# Minibinder design against an Alphaproteobacteria WYL domain-containing protein

Target sequence: MEELICKAIQRRTRISFMYKGVRREVEPHLLGYDFRGKLTLSAWQLQGNSEEGFRNFHISEIAGIARGLIGFPRPRPGYNPNDQTIPQVVCRLGLHQVT

Starting binder: SEADRRENANIRAFAEEIIRQAREVAADPGVSLEDVREALRFAIASLQMLWNYEKRKDEPDEELLRFIAELIRAAERVLAEYEAQ

This is the structural model for those sequences.
């Protein structure tokens, strides 16, 4: 799970997964441990249970994951690479656009 | 219940999405054989997680479990063909 998500962040590819019974399609931005030690994904949700925007997902609650081929060229508005709710970063999206 | 039937339909559709995306990787002529193998391994692992999620329910849908298991076996057969090359 961790390796797949970090590759998607590094390659800037969309992923989808089941989370709390609903399919989510997201642009993964930052993966790390929160203050409780829970592995957490900060991602821009494109489709799911609510409006588009950044959401945190606990990896332990993900049921299955699909890696897409659709990329995203740059971070979404409001991306915080130093998100204080996730103090121990495993991998994160850089601010530069990669060729 | 209605909520259970809806969730089971979502799970089935997602299992199909996992396989479809693996097929799209395999069909891309720019993708290496090792990347195709990786995509198949990840698809199999993801389907196994989805099967386990359904299996842990109080009243699992046995037809859905069989469907996911058949997708896993089909993907394993395709992966074995790529590993033999």
């Amino acid at each position: 799970m961790e390796e797949l998500i970090c590759k998607a962040i590094q390659r800037r590819t969309r992923i989808s997964f089941m989370y709390k019974g609903v399919r989510r399609e997201v642009e993964p931005h930052l993966l790390g441990y929160d203050f409780r030690g829970k592995l957490t994904l900060s991602a821009w949700q494109l489709q799911g249970n609510s409006e588009e925007g950044f959401r945190n997902f606990h990896i332990s609650e993900i049921a299955g994951i699909a890696r897409g081929l659709i990329g995203f060229p740059r971070p979404r508005p409001g991306y915080n690479p130093n998100d204080q709710t996730i103090p121990q970063v495993v991998c994160r999206l850089g601010l530069h656009q990669v060729t | 219940s209605e909520a259970d039937r809806r969730e089971n339909a979502n799970i089935r559709a997602f299992a199909e999405e996992i396989i479809r995306q693996a097929r799209e990787v395999a069909a891309d002529p720019g993708v290496s054989l090792e990347d195709v193998r990786e995509a198949l391994r990840f698809a199999i692992a993801s389907l196994q997680m989805l099967w386990n999620y359904e299996k842990r329910k109080d009243e699992p849908d046995e037809e859905l479990l069989r469907f996911i298991a058949e997708l896993i076996r089909a993907a394993e057969r395709v992966l074995a063909e790529y590993e033999a090359q």

All structures and binding outcomes here come from computation, not experiment.

## Trial 1: E17W+L50N

Predicted affinity decreases sharply with E17W+L50N, and the variant cannot be placed reliably. In the parent, helix 1 residue E17 hydrogen-bonds to target S16 and forms a salt bridge with R23, while L50 on helix 2 rests against target A63. Losing either the charge or the hydrophobic contact could be responsible.

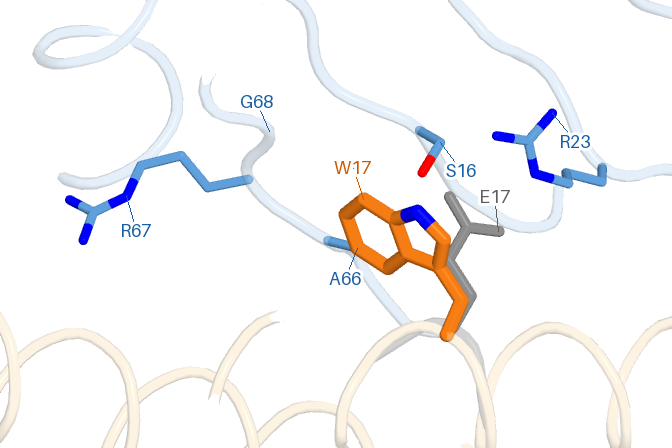
E17W overlaid on the parent's pose near target S16 and R23, with the old side chain gray, the new one orange and target residues blue. Throughout, dashed lines are the polar contacts of just the one model drawn; the text counts only contacts that most of the models share.

## Trial 2: F14M+A45R

F14M+A45R comes out behind in the prediction, with an uncertain binding mode. The parent's F14, on helix 1, nestles among target S16, F17, M18, R23 and G64 to A66; A45 makes no lasting contact. Flexible methionine may fill this site less well than a ring, though the added arginine could also contribute.

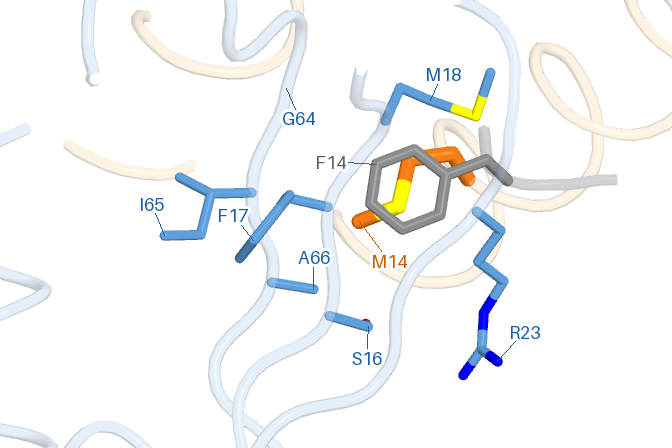
F14M with target S16 to M18, R23 and G64 to A66.

## Trial 3: F14Y

With F14Y alone, predicted binding is greatly reduced. Tyrosine keeps the ring and adds only a hydroxyl, which this parent apparently accommodates poorly. No dependable pose emerges to show why.

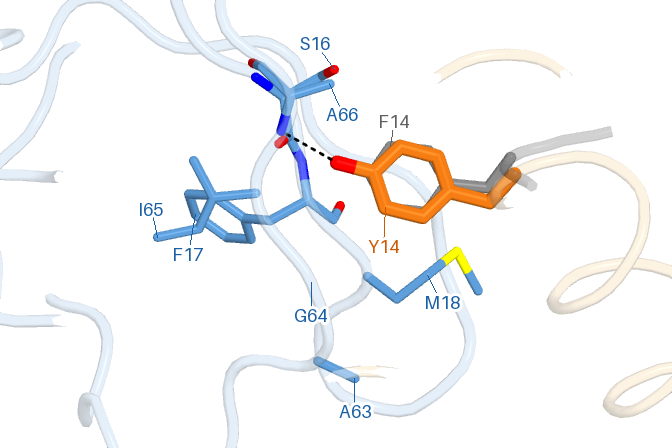
F14Y with target S16 to M18 and A63 to A66.

## Trial 4: E24L+F42N

Predicted affinity increases with E24L+F42N, which becomes the parent. On helix 1, E24 only grazes target L69, whereas leucine settles against it, a natural hydrophobic pairing. On helix 2, the smaller N42 retains phenylalanine's contact with target L4. Binder M49 and L50 also reach target A63 and M18, respectively. Neither replacement can be credited separately.

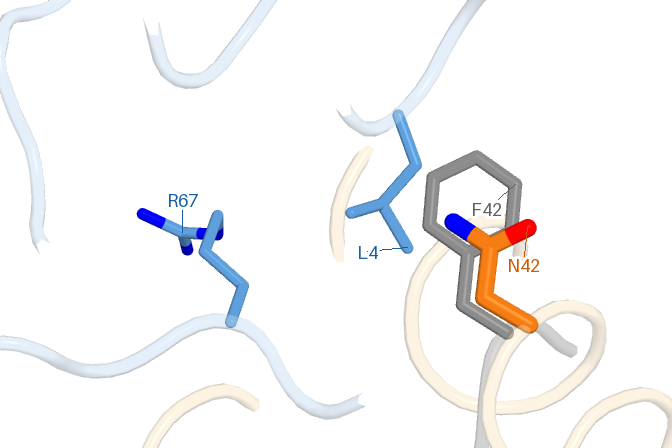
F42N with target L4 and R67.

## Trial 5: M49Q

M49Q reduces predicted binding. Methionine on helix 2 lies against target M1, A63 and G64; glutamine exchanges that packing for a hydrogen bond to the G64 backbone. In this parent, the bond seems not to repay the lost nonpolar contact.

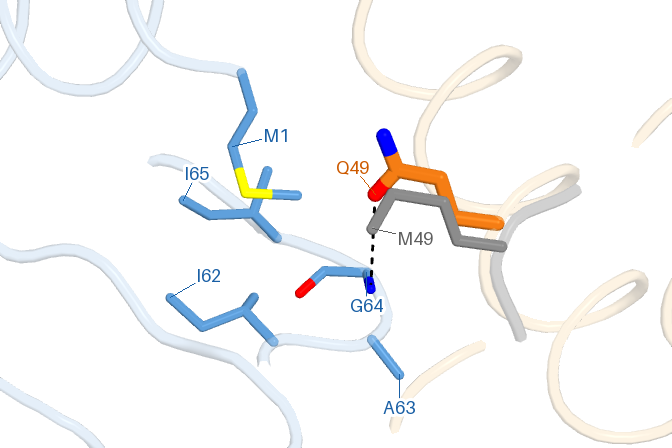
M49Q with target M1 and I62 to I65.

## Trial 6: A3E

Predicted binding is essentially unchanged by A3E, and the parent stays. Neither side chain engages the target from this position near the start of helix 1, so the new charge has no evident partner.

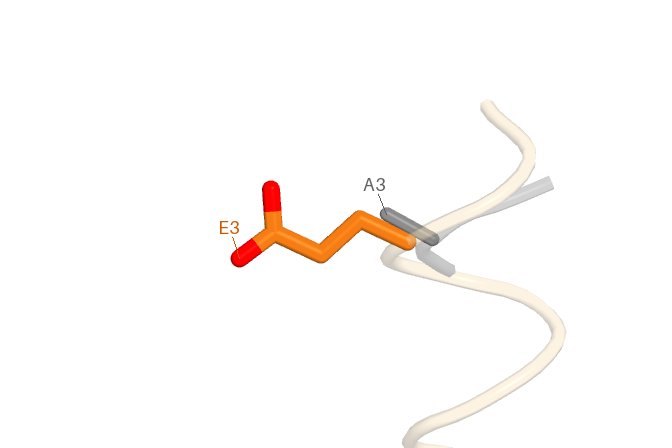
A3E, with no target residue close enough to draw.

## Trial 7: F14L+S46E

F14L+S46E falls far behind in the prediction and yields no trustworthy pose. Leucine removes the ring from the site around target F17 and M18. On helix 2, S46 sits against target G64 and hydrogen-bonds to the I65 backbone, where a longer, charged glutamate may fit poorly. Either replacement could explain the loss.

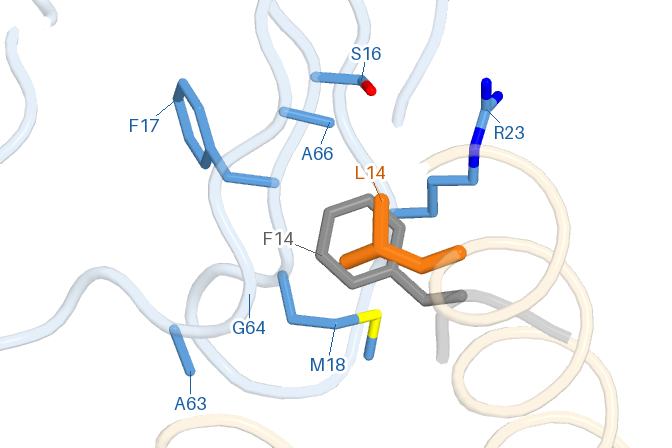
F14L with target S16 to M18, R23, A63, G64 and A66.

## Trial 8: F14Y+D35E

Predicted affinity decreases for F14Y+D35E. Y14 adds hydrogen bonds to the target's S16 side chain and the backbones of S16, F17 and G64, but gives up phenylalanine's packing with I65 and A66. Binder E17 loses its bond to target S16, and E38 switches its salt bridge from target K7 to R67. Position 35 stays out of contact. The new bonds may come at the expense of the surrounding fit.

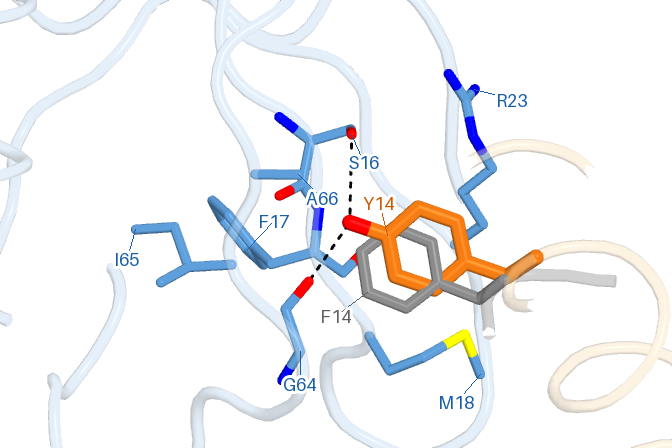
F14Y with target S16 to M18, R23 and G64 to A66.

## Trial 9: Q21N

Q21N improves predicted binding and is carried forward. The parent's glutamine, on helix 1, merely brushes the target loop from A66 to L69; the shorter asparagine hydrogen-bonds to the R67 backbone. Binder I18 now meets target A66, and E38 gains contact with target K7 and a salt bridge to R11. The shorter amide may let both helices seat more closely.

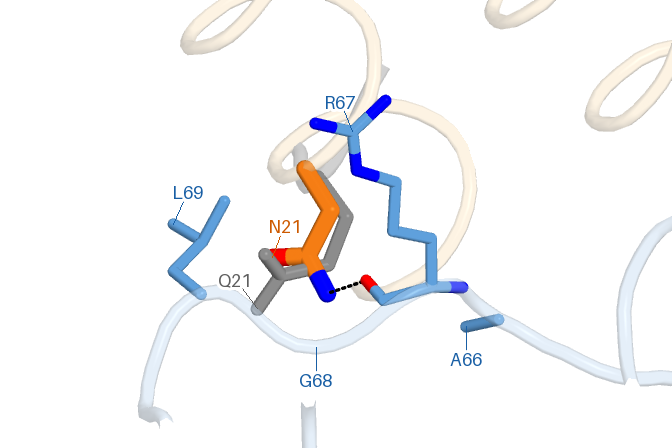
Q21N beside the target loop from A66 to L69.

## Trial 10: E7D+N21G

Predicted affinity decreases steeply with E7D+N21G. Shortening binder E7 on helix 1 nearly removes its contact with target G21. Glycine at binder position 21 forfeits the bond to target R67 and may also destabilize the helix. The contacts just gained by binder I18 and E38 disappear, although the cost cannot be divided between the replacements.

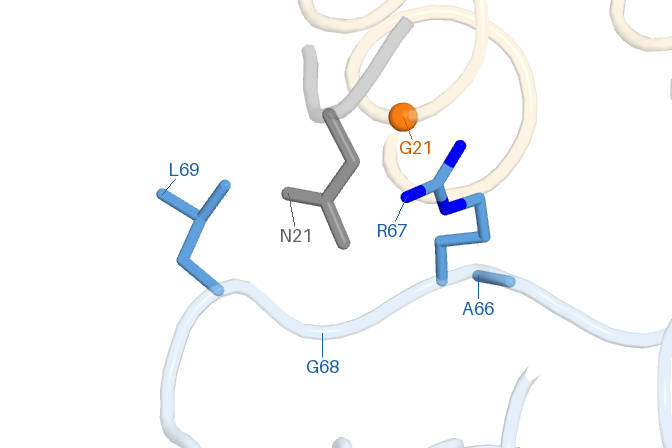
N21G beside the target loop from A66 to L69.

## Trial 11: F14Y

On this parent, F14Y comes out behind in the prediction. Tyrosine again bonds to target S16, F17 and G64 while losing contact with I65 and A66. Binder E17 and N21 lose their bonds to target S16 and R67, and I18 leaves target A66. Despite a new bond from binder N10 to the target G21 backbone, the hydroxyl appears to disturb more than it adds here.

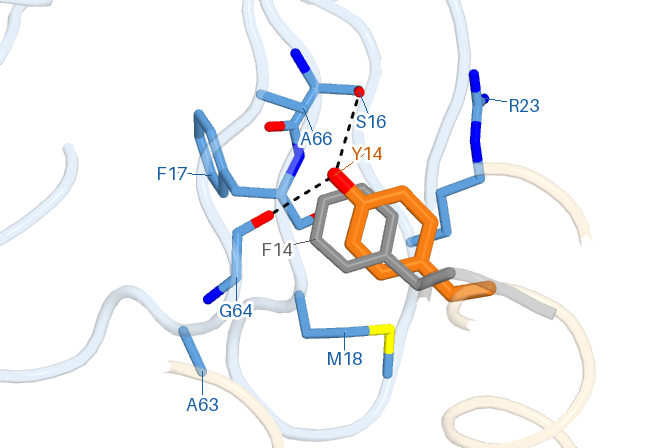
F14Y with target S16 to M18, R23, A63, G64 and A66.

## Trial 12: E17Q

E17Q greatly reduces predicted binding, leaving the pose unresolved. Glutamine resembles glutamate in size and could still hydrogen-bond to target S16, but it cannot form the salt bridge with R23. That points to the negative charge as the important feature.

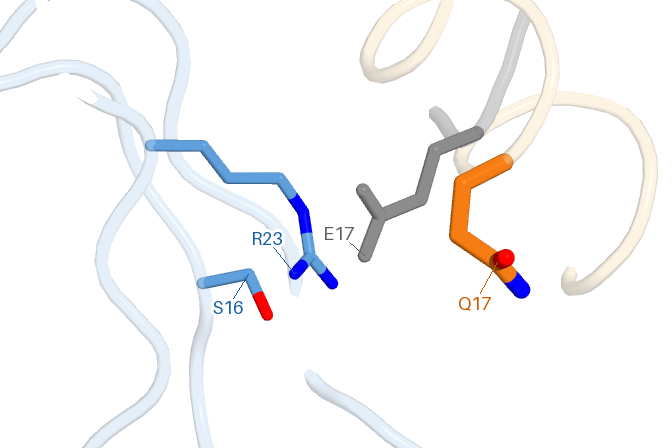
E17Q with target S16 and R23.

## Trial 13: A39F

Predicted affinity increases with A39F, making it the new parent. Alanine on helix 2 has no stable target contact, while phenylalanine reaches R67 and L69. Covering the leucine and the arginine's aliphatic stem plausibly outweighs the hydrogen bonds that binder E17 and N21 lose. Binder N10 also gains contacts with target M18 and the G21 backbone.

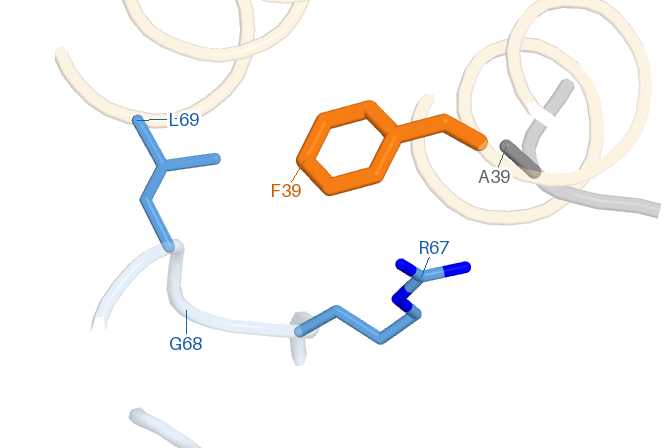
A39F with target R67, G68 and L69.

## Trial 14: N21L+L50N

N21L+L50N comes out far behind in the prediction, without a reliable pose. In the parent, N21 touches target L69 and L50 lies against target G64. Both variants containing L50N fare badly, suggesting that position 50 prefers a nonpolar side chain, but neither isolates it.

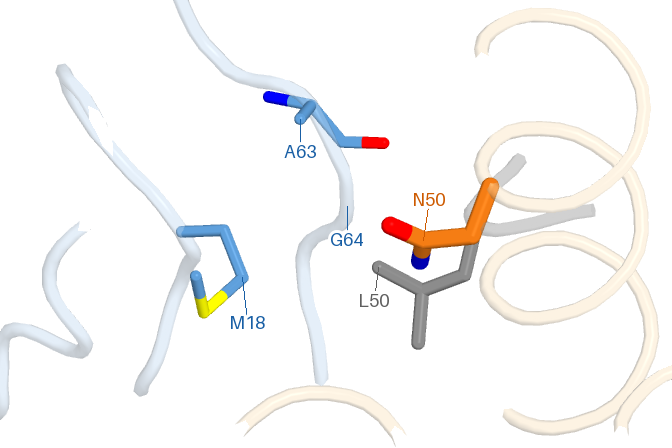
L50N overlaid on the parent's pose near target M18, A63 and G64.

## Trial 15: F14Y+M49Q+Y82R

Predicted binding is improved by F14Y+M49Q+Y82R, and all three replacements are kept. Y14 makes its bonds to target S16, F17 and G64, giving up contact with A66. Q49 trades methionine's packing with target M1 and I65 for bonds to the G64 and I65 backbones, and binder S46 also bonds to G64. Position 82, on helix 3, contacts the target neither before nor after.

F14Y and M49Q each reduced predicted binding alone on earlier parents. Together they may form a cooperative network around target G64, but a contribution from Y82R or the inherited F39 cannot be excluded.

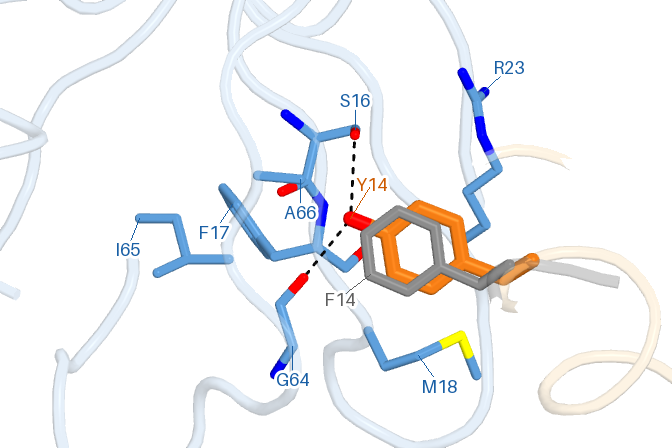
F14Y with target S16 to M18, R23 and G64 to A66.

## Trial 16: F39M

F39M decreases predicted affinity, so the parent is retained. Methionine scarcely reaches target R67 and L69, which phenylalanine covers, and binder N42 loses contact with target L4. A broad, rigid ring seems to suit this surface better than a flexible chain.

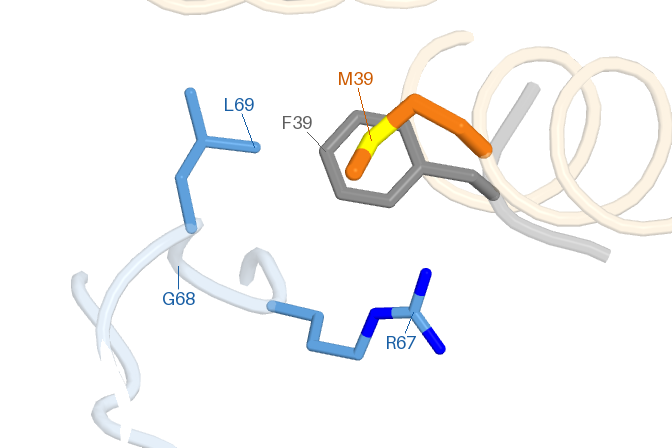
F39M with target R67, G68 and L69.

## Final design and what the target favors

The best design is the trial 15 variant, carrying F14Y+Q21N+E24L+A39F+F42N+M49Q+Y82R. It comes out far ahead of the start in the prediction, with a confidently modelled interface.

Final binder: SEADRRENANIRAYAEEIIRNARLVAADPGVSLEDVREFLRNAIASLQQLWNYEKRKDEPDEELLRFIAELIRAAERVLAEREAQ

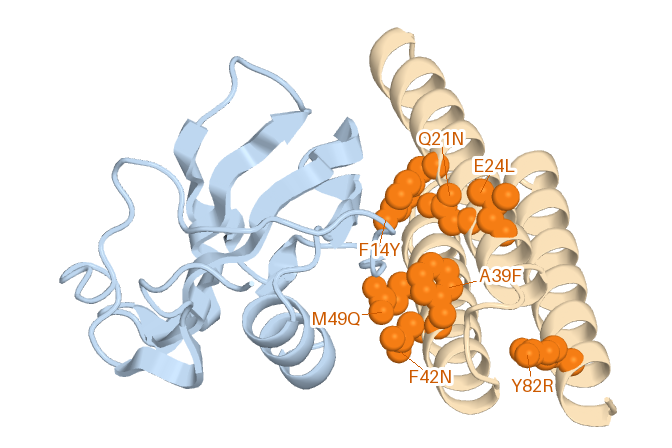
The final complex, with the target pale blue, the binder pale orange and side chains that differ from the start as orange spheres.

The predictions favor an aromatic ring at binder position 14, against target S16 to M18 and R23, and another at 39, over target R67 and L69. They favor a negative charge at 17 for target R23, while binder E38 pairs with target K7, R11 and R67. Position 21 does better with asparagine than glutamine. Small, polar S46 bonds to the target's G64 and I65 backbone, and L50 and Y53 cover target A63.

Tyrosine at 14 and glutamine at 49 are favored only in the combination that includes F39 and R82; introduced separately, they lower predicted affinity. Also avoid neutralizing E17 or replacing F39 with methionine. Nonaromatic residues at 14, aspartate at 7, glycine or leucine at 21, glutamate at 46 and asparagine at 50 all appear in variants with reduced predicted binding, though only alongside other replacements.